The target is the flagellar protein FliJ from a Bacillota bacterium.

Target sequence: MQTFRFSLEKVLQFKTQRENEQSARLAQLQREIYDQRRQLTQILKEQQEILAQWEQVQRGTLSPKVIALYQRHLEYLRRRSYDQRELIAVLDRELEEQRRLLLRMSKERRILERLKERQLEEYRSELLSKEQGFLDEVGNNLYVRNKARGSFSI

Starting minibinder sequence: MKYKIGKRIERFDRELIRHEQRFARLVRRLYRVVARNGDVNTPEGRKLLKQIKRSFKNFKEFIKKVIEEI

Predicted structure:
């Protein structure tokens, strides 16, 4: 009895490995985007804190110098926020490109998996047919031998 | 999913810039009024402080919404 062998097994293994590598790259990019979004949230929270501090300062004596310091700090945080959003936009575009590549790799791998499944079913069907043919042959031989033996029992 | 997030971030940026620019303009006007008059407690200064307070409140509320959506 021959074991099943898929003729394109090495090609399937290669494509599976490439897909796994691409999947890992995608996961790494997703973690980077998550980290950058966390940083953006921290910048926005810092802006909120400065505005809350401004509320307290308003109750005391206000000087234009103090007011300008708050405005300068808020402007600085806005610039950081803008830079962060631009980076996230670049990473989002790269993520989309890497997702499209992974989808293509998955489709190619799936085609080979379906072919392997078809060949395996053909192999199992052939194996079952050979087993049935063997059992029929054994049964016929027993019938012929029994018929010949019954001829001598008289 | 990607396009929806990208457009939301873009919308927030334009609104953030608008709030910050309005606040900065009002602060610059107040600084000029105080430099001219030597005191913030003038009719012009008090009017600008009211406008700054309103701008600050709106900006704070907007940032709170942005943080909740992120």
């Amino acid at each position: 009895m021959q074991t099943f062998r898929f003729s394109l097994e090495k090609v399937l293994q290669f494509k599976t490995q490439r897909e796994n590598e691409q999947s890992a790259r995608l996961a790494q990019l997703q973690r980077e985007i998550y980290d950058q979004r966390r940083q953006l949230t921290q910048i926005l929270k810092e802006q909120q804190e400065i505005l809350a501090q401004w509320e307290q300062v308003q109750r005391g004596t206000l000087s234009p110098k103090v007011i300008a310091l708050y405005q300068r700090h808020l402007e600085y945080l806005r610039r950081r926020s803008y830079d962060q959003r631009e980076l996230i936009a670049v990473l989002d575009r790269e993520l989309e490109e890497q997702r499209r590549l992974l989808l293509r790799m998955s489709k190619e791998r799936r085609i080979l998996e379906r072919l392997k499944e078809r060949q395996l079913e053909e192999y199992r069907s052939e194996l079952l047919s050979k087993e049935q043919g063997f059992l029929d042959e054994v049964g016929n031989n027993l019938y012929v031998r029994n018929k010949a033996r019954g001829s001598f029992s008289i | 999913m990607k396009y929806k997030i990208g457009k939301r971030i873009e919308r927030f940026d334009r609104e953030l810039i608008r709030h910050e620019q309005r606040f900065a303009r009002l602060v610059r006007r107040l600084y000029r009024v105080v430099a001219r008059n030597g005191d913030v407690n003038t009719p012009e200064g008090r009017k600008l402080l009211k406008q700054i307070k309103r701008s600050f409140k709106n900006f704070k509320e907007f940032i709170k919404k942005v943080i909740e959506e992120i």

All structures and binding changes described here are computed predictions, not measurements.

Q: What happens when the starting binder, the first parent sequence, receives the substitutions L16T and K60W?

A: The variant ranks worse and is set aside. Threonine shortens a hydrophobic side chain in the binder's first helix, and tryptophan replaces a flexible positive one in its second. Neither sequence is placed reliably on the target, so contacts cannot explain the difference.

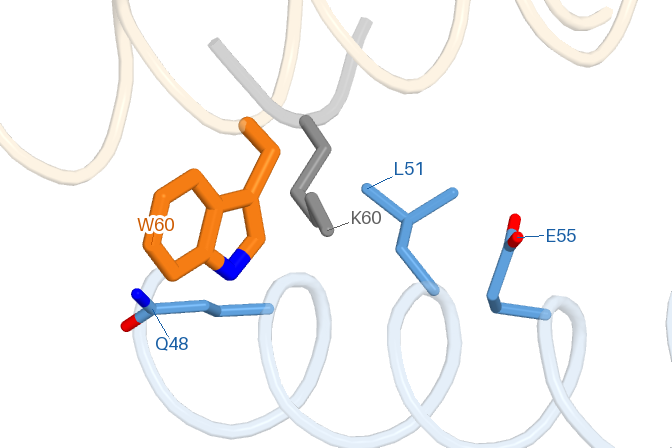
K60W is shown near target Gln48, Leu51 and Glu55, with the old side chain gray, the new one orange and target residues blue. The close-ups each come from a single predicted structure, whose polar contacts are dashed; the description keeps to bonds found in a majority of the models.

Q: How do E20A and L49R fare?

A: Predicted affinity decreases, and the parent sequence stays. The binder's first helix loses a negative charge while its second gains a positive one. Placement remains uncertain, leaving no dependable contacts to compare.

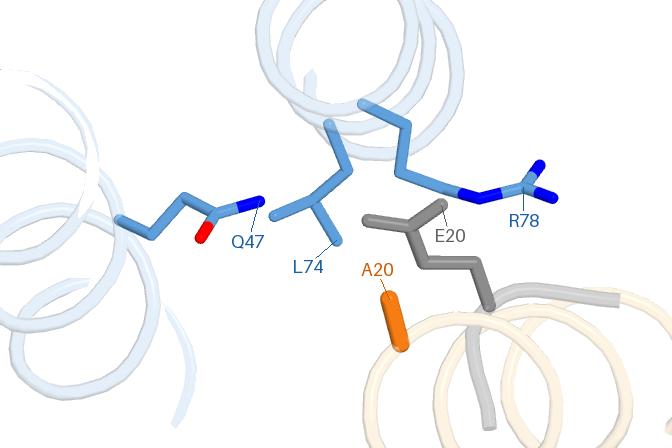
E20A is shown near target Gln47, Leu74 and Arg78.

Q: What does K64R, in the second helix, do on its own?

A: It ranks far better and becomes the new parent sequence. The binder now has a credible position on FliJ. Arginine keeps lysine's charge and offers more hydrogen-bond donors, but binder Arg64 only grazes target Gln48, so its direct contact does not account for so large a gain.

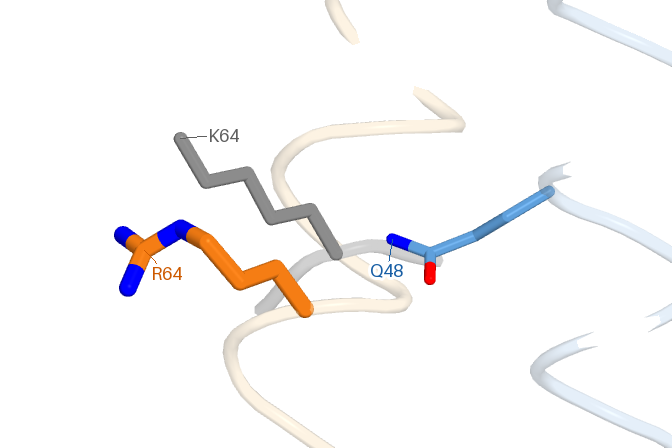
K64R is shown beside target Gln48.

Q: What follows from adding R28Q and I67E?

A: Predicted affinity decreases sharply, and the binder's placement becomes uncertain. In the parent sequence, Arg28 in the first helix only brushes target Gln71, whereas Ile67 in the second rests against target Leu44 and Lys45. A carboxylate beside that leucine is a plausible cost, though the two substitutions are not separated here.

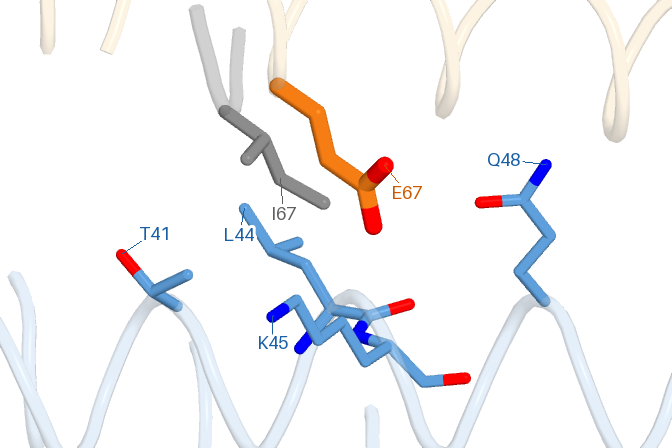
I67E is shown with target Thr41, Leu44, Lys45 and Gln48.

Q: How does a variant with E20Q and R28A compare?

A: It ranks far worse. Binder Glu20, in the first helix, hydrogen-bonds to target Gln47, lies against Arg78 and forms a salt bridge with Arg85. Neutral glutamine keeps only the Arg78 contact, and binder Ala28 loses the faint touch on target Gln71. Other hydrophobic contacts are reshuffled as well. An acid probably suits this arginine-rich patch, although E20Q is not tested alone.

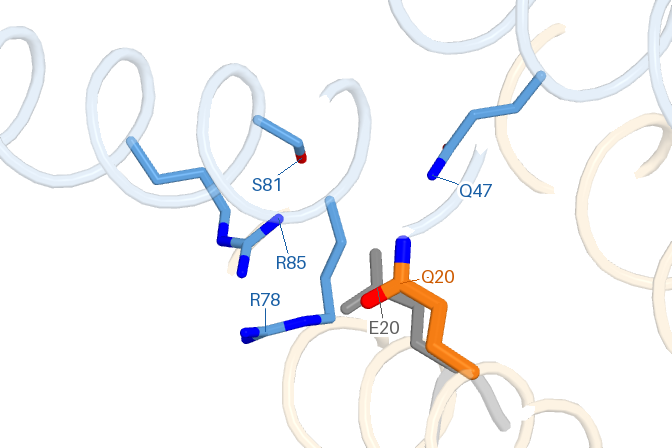
E20Q is shown with target Gln47, Arg78, Ser81 and Arg85.

Q: What is the effect of I5T, L16A and I67M together?

A: The set is predicted to be very harmful, leaving no reliable binding position. In the parent sequence, Ile5 lies against target Arg37, Leu16 against Arg85, and Ile67 against Leu44 and Lys45. Threonine and alanine offer less hydrocarbon to the arginines' long stems, and methionine is more flexible than isoleucine. Any of these could contribute.

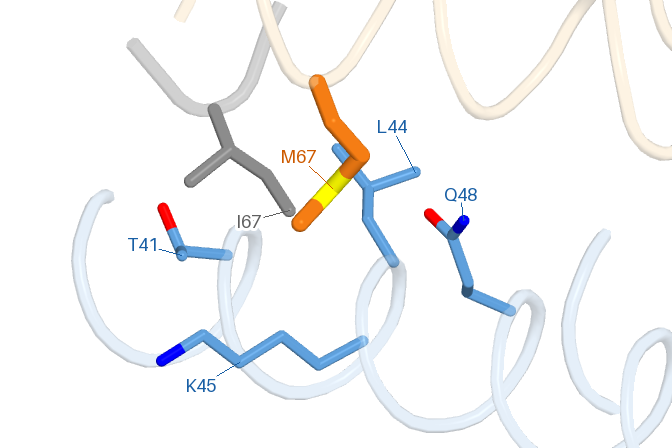
I67M is shown with target Thr41, Leu44, Lys45 and Gln48.

Q: Where do K7R, R28Q and I63S leave the design?

A: Predicted affinity decreases greatly. Binder Lys7 and Arg28 had only marginal contact with target Asp92 and Gln71, respectively, while Ile63 in the second helix sat against target Leu44 and Gln48. None of the replacements holds a consistent contact. The binder also loses Glu20's salt bridge to target Arg85, Ala35's contact with Pro64 and Phe56's with Glu55, so the disturbance extends beyond the substituted sites.

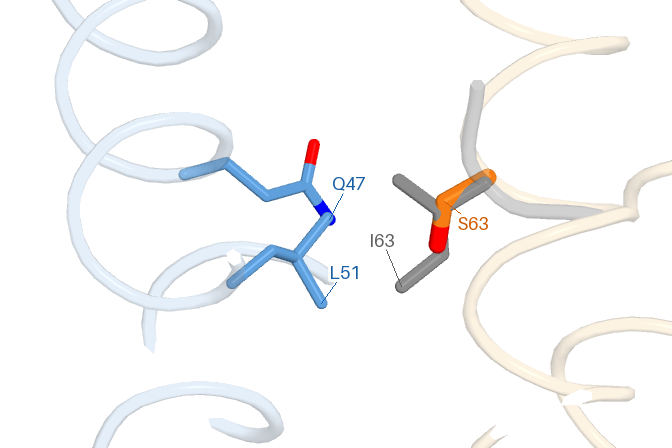
I63S is shown with target Gln47 and Leu51, with the old binder superimposed on the new pose.

Q: What about L49F, F59W and I63M, all in the second helix?

A: This variant ranks far worse and cannot be placed with confidence. In the parent sequence, Leu49 skims target Gln58 and Leu62, Phe59 meets Leu51, and Ile63 meets Leu44 and Gln48. The replacements stay hydrophobic but are bulkier or longer, so poor fit is a possible cause.

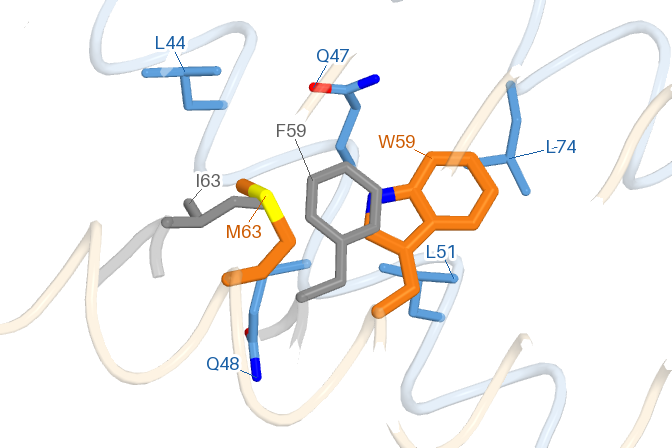
I63M and F59W are shown with target Leu44, Gln47, Gln48, Leu51 and Leu74.

Q: How does L49F fare alongside K7Y and L16I?

A: Predicted affinity again decreases steeply, with no dependable placement. Binder Lys7 and Leu49 were at the fringe of the interface, while Leu16 lay against target Arg85. Isoleucine branches closer to the backbone than leucine and may fit there differently. L49F appears in two losing variants, but never alone.

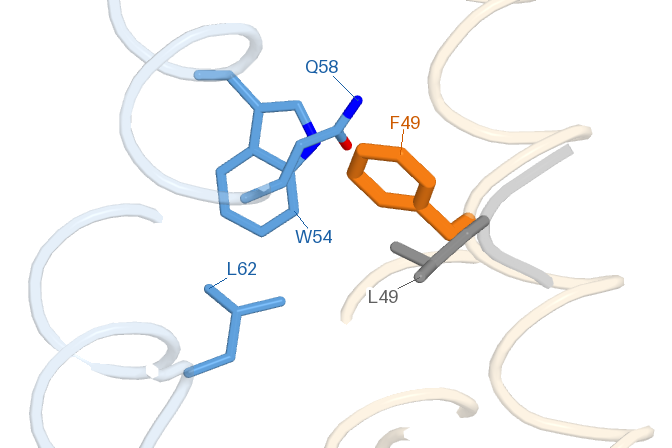
L49F is shown with target Trp54, Gln58 and Leu62, with the variant superimposed on the earlier design's pose.

Q: What comes of I5L and R64L?

A: The pair is predicted to be strongly harmful, and the binding position is again unresolved. I5L reshapes the side chain touching target Arg37, while R64L removes the arginine near target Gln48. Since that arginine first brought a well-defined complex, its loss is a reasonable suspect, though I5L may contribute.

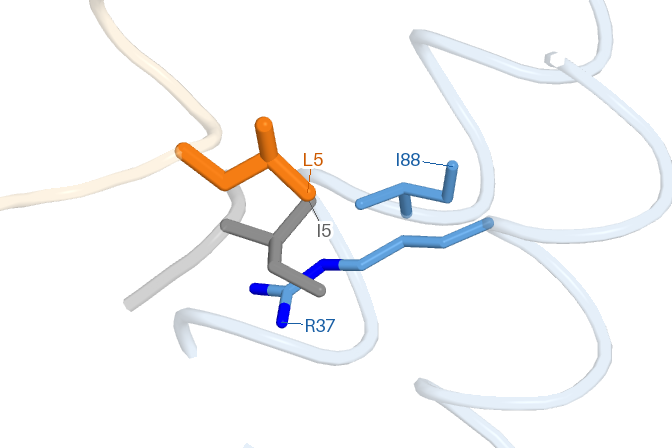
I5L is shown with target Arg37 and Ile88.

Q: What does I67Q do by itself?

A: It ranks far worse, and the binder is no longer placed reliably. Here one substitution is responsible. Binder Ile67 presents a branched hydrocarbon to target Leu44 and Lys45, whereas glutamine brings a polar amide. The site appears to favor a nonpolar side chain, and the earlier variant containing methionine hints that shape may also matter.

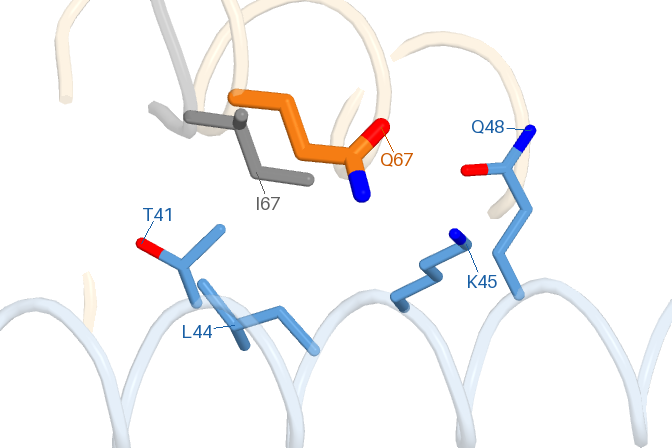
I67Q is shown with target Thr41, Leu44, Lys45 and Gln48.

Q: How does the design respond to Y31I and V66W?

A: Predicted affinity decreases by a wide margin, and no clear binding position remains. Binder Tyr31, in the first helix, covers target Pro64, Ile67 and Ala68, while Val66 in the second touches target Leu44. Isoleucine may cover less of the former patch, and tryptophan may crowd the latter.

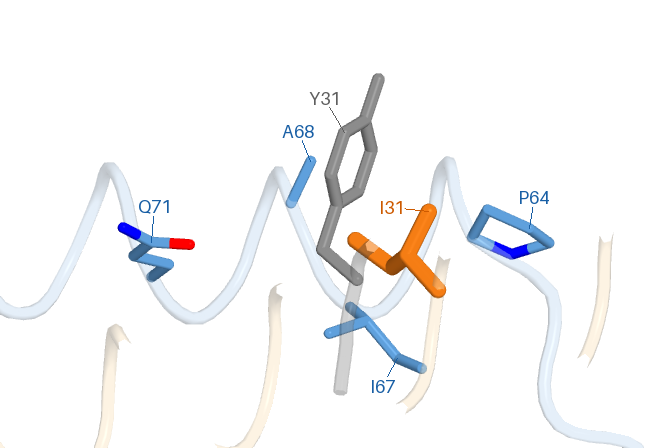
Y31I is shown with target Pro64, Ile67, Ala68 and Gln71.

Q: What happens with L30Y and I67L?

A: The variant ranks worse, and the binder shifts on the target. Binder Leu67 keeps the contacts with target Leu44 and Lys45 and adds Gln48. In the first helix, Tyr30 still touches target Ile67 but loses the Trp54 contact that leucine made. New contacts form with target Pro64, Ile67 and Gln71, while binder Leu16 and Glu20 lose their contact and salt bridge with target Arg85, which may be part of the cost.

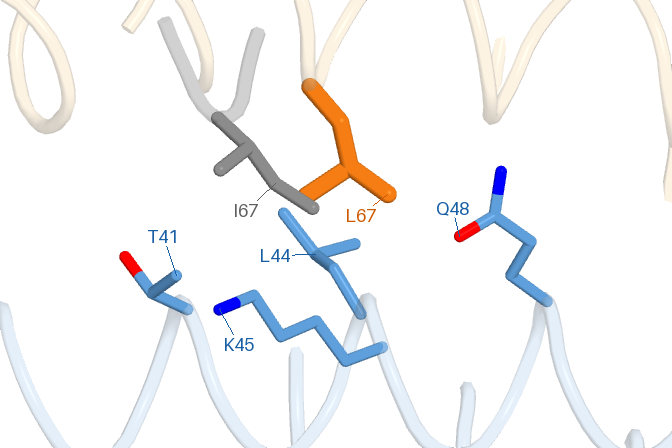
I67L is shown with target Thr41, Leu44, Lys45 and Gln48.

Q: How do G6R, I52L and I63S perform together?

A: Predicted affinity increases, and all three enter the parent sequence. The local contacts do not explain why. Binder Gly6 grazed target Ile88 and Asp92, and Arg6 has no consistent partner. Binder Leu52 touches target Trp54 more lightly than isoleucine did, as does Ser63 with target Leu44 and Gln48.

Elsewhere, binder Leu16 moves from target Arg85 to Leu44, Ile17 reaches Arg85 and Phe23 reaches Trp54, while some second-helix contacts lapse. Arginine also favors a helix more than glycine does, which may help. I63S was in an earlier losing variant, so that result could not be read as a verdict on serine alone.

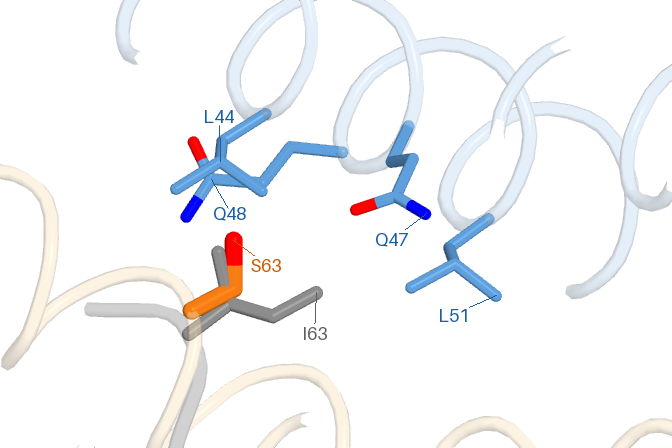
I63S is shown with target Leu44, Gln47, Gln48 and Leu51.

Q: What do D13S and I70L bring?

A: The pair is predicted to be helpful and is carried forward. In the binder's first helix, Ser13 replaces aspartate's salt bridge to target Arg85 with a hydrogen bond, still lying against it. At the binder's tail, Ile70 touched target Arg37 and Leu40; Leu70 touches Leu40 and Thr41 and makes a backbone hydrogen bond to Arg37.

Binder Lys4 also gains a salt bridge to target Glu96, and Ile5 settles against Arg37 and Ile88, although a few contacts elsewhere disappear. Better seating of both chain ends may underlie the gain.

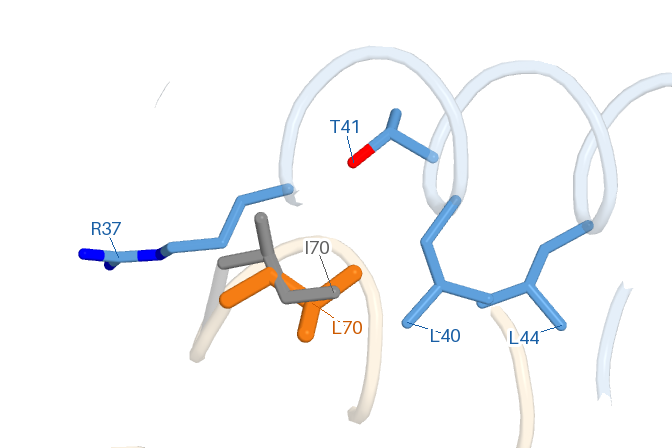
I70L is shown with target Arg37, Leu40, Thr41 and Leu44.

Q: What is the outcome of E20W with L70E?

A: The variant ranks far worse and has no trustworthy placement. Tryptophan puts a large ring where binder Glu20 hydrogen-bonded to target Gln47 and lay against Arg78. Glutamate puts a charge where binder Leu70 met target Leu40 and Thr41. Either mismatch could be responsible.

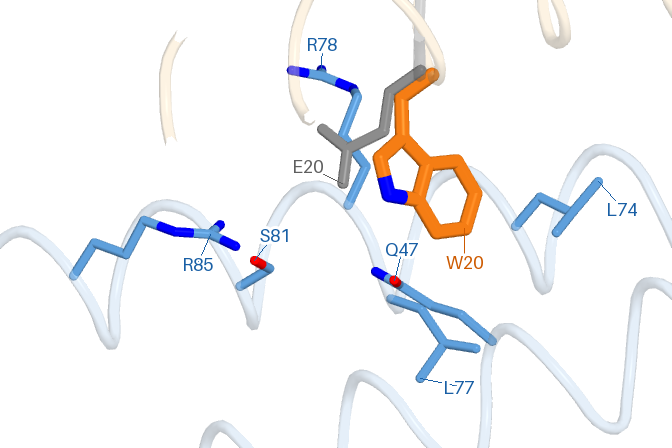
E20W is shown with target Gln47, Leu74, Leu77, Arg78, Ser81 and Arg85.

Q: How do R6I and R46Q affect the design?

A: Predicted affinity decreases substantially. In the current parent sequence, Arg6 forms salt bridges with target Asp92 and Glu96 and lies along Ala89 and Arg93, despite the latter's like charge. Isoleucine retains only a contact with Asp92, and neighboring binder Lys4 and Ile5 lose their links to target Glu96, Arg37 and Ile88. Binder position 46 has no regular target partner either way, so the lost charge pairing is the likelier cause.

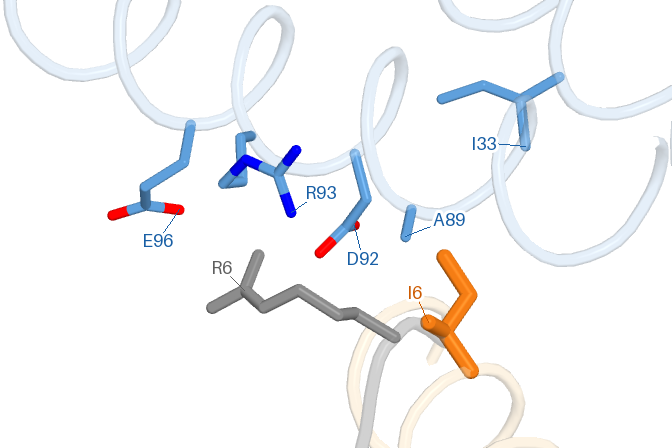
R6I is shown with target Ile33, Ala89, Asp92, Arg93 and Glu96.

Q: What does I9F, in the first helix, do alone?

A: It is predicted to be harmful. Binder Ile9 sits against target Arg85 and Ile88, whereas phenylalanine contacts Leu40 instead. Binder Glu20 regains its salt bridge to target Arg85, but Lys4 loses Glu96, and Ile5 loses Arg37 and Ile88. The larger ring seems to unseat the start of the helix.

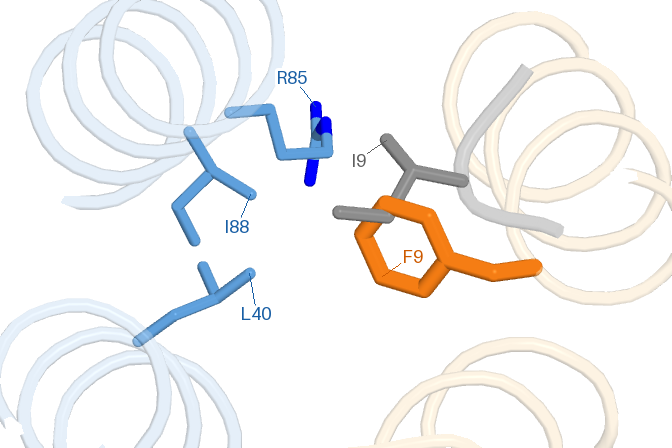
I9F is shown with target Leu40, Arg85 and Ile88.

Q: What results from F23H and V27M, both in the first helix?

A: The variant ranks better, and both substitutions are kept. Binder Phe23 lay against target Leu74, while His23 only brushes Leu51. Binder Val27 touched just target Gln71; the longer Met27 reaches Trp54 and Tyr70 as well and adds a backbone hydrogen bond to Gln71. Methionine's fit against these aromatic rings plausibly drives the gain, but neither substitution is tested alone.

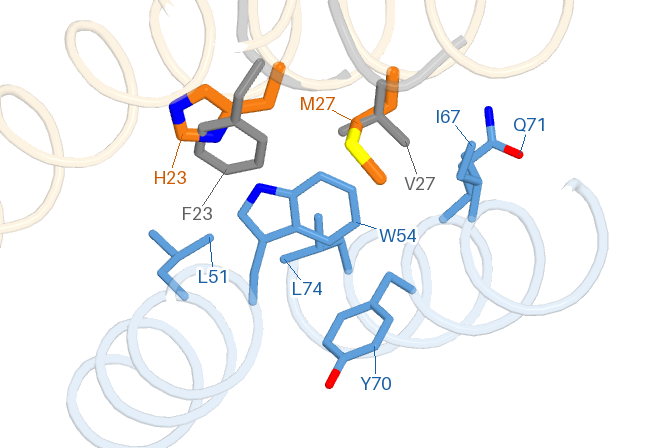
V27M and F23H are shown with target Leu51, Trp54, Ile67, Tyr70, Gln71 and Leu74.

The best design carries G6R, D13S, F23H, V27M, I52L, I63S, K64R and I70L. It ranks far better than the start, and its interface is predicted with confidence.

Final sequence: MKYKIRKRIERFSRELIRHEQRHARLMRRLYRVVARNGDVNTPEGRKLLKQLKRSFKNFKEFSRKVIEEL

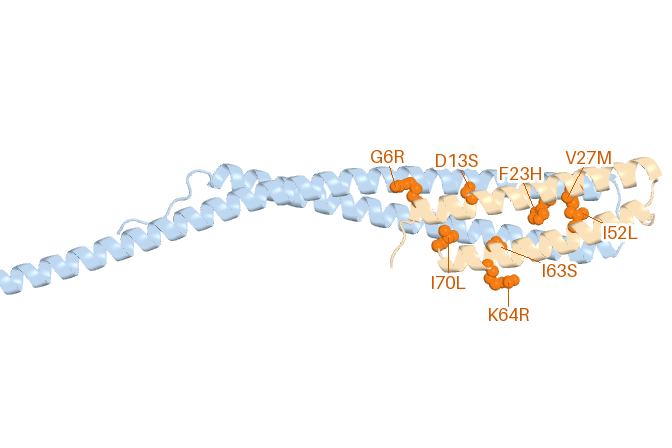
The final complex is shown with the target pale blue, the binder pale orange and side chains that differ from the start as orange spheres.

Against FliJ, the predictions favor a long, largely hydrophobic interface with well-placed polar partners. At one end, binder Lys4 and Arg6 supply positive charge to target Glu96 and Asp92, while Ile5 and Ile9 fit against Ile88 and nearby arginines. In the middle, binder Ser13 hydrogen-bonds to target Arg85, Leu16 meets Leu44 and Arg85, and Glu20 bonds to Gln47 beside Arg78. At the other end, binder Met27, Leu30, Tyr31 and Val34 cover the nonpolar surface formed by target Trp54, Pro64, Ile67 and Tyr70.

Along the second helix and tail, the favored design sets Phe56 and Phe59 against target Leu51, Val66 and Ile67 against Leu44, and Leu70 against Leu40, with Ser63 hydrogen-bonding to Gln48. Binder Arg64 is worth keeping, although its contacts do not explain its predicted benefit.

The clearest things to avoid are a polar side chain such as glutamine at binder position 67 and a bulky ring such as phenylalanine at position 9. Combined substitutions also caution, less directly, against removing the charge at 6 or 20, putting an acid at 70, or enlarging 59 or 66 to tryptophan.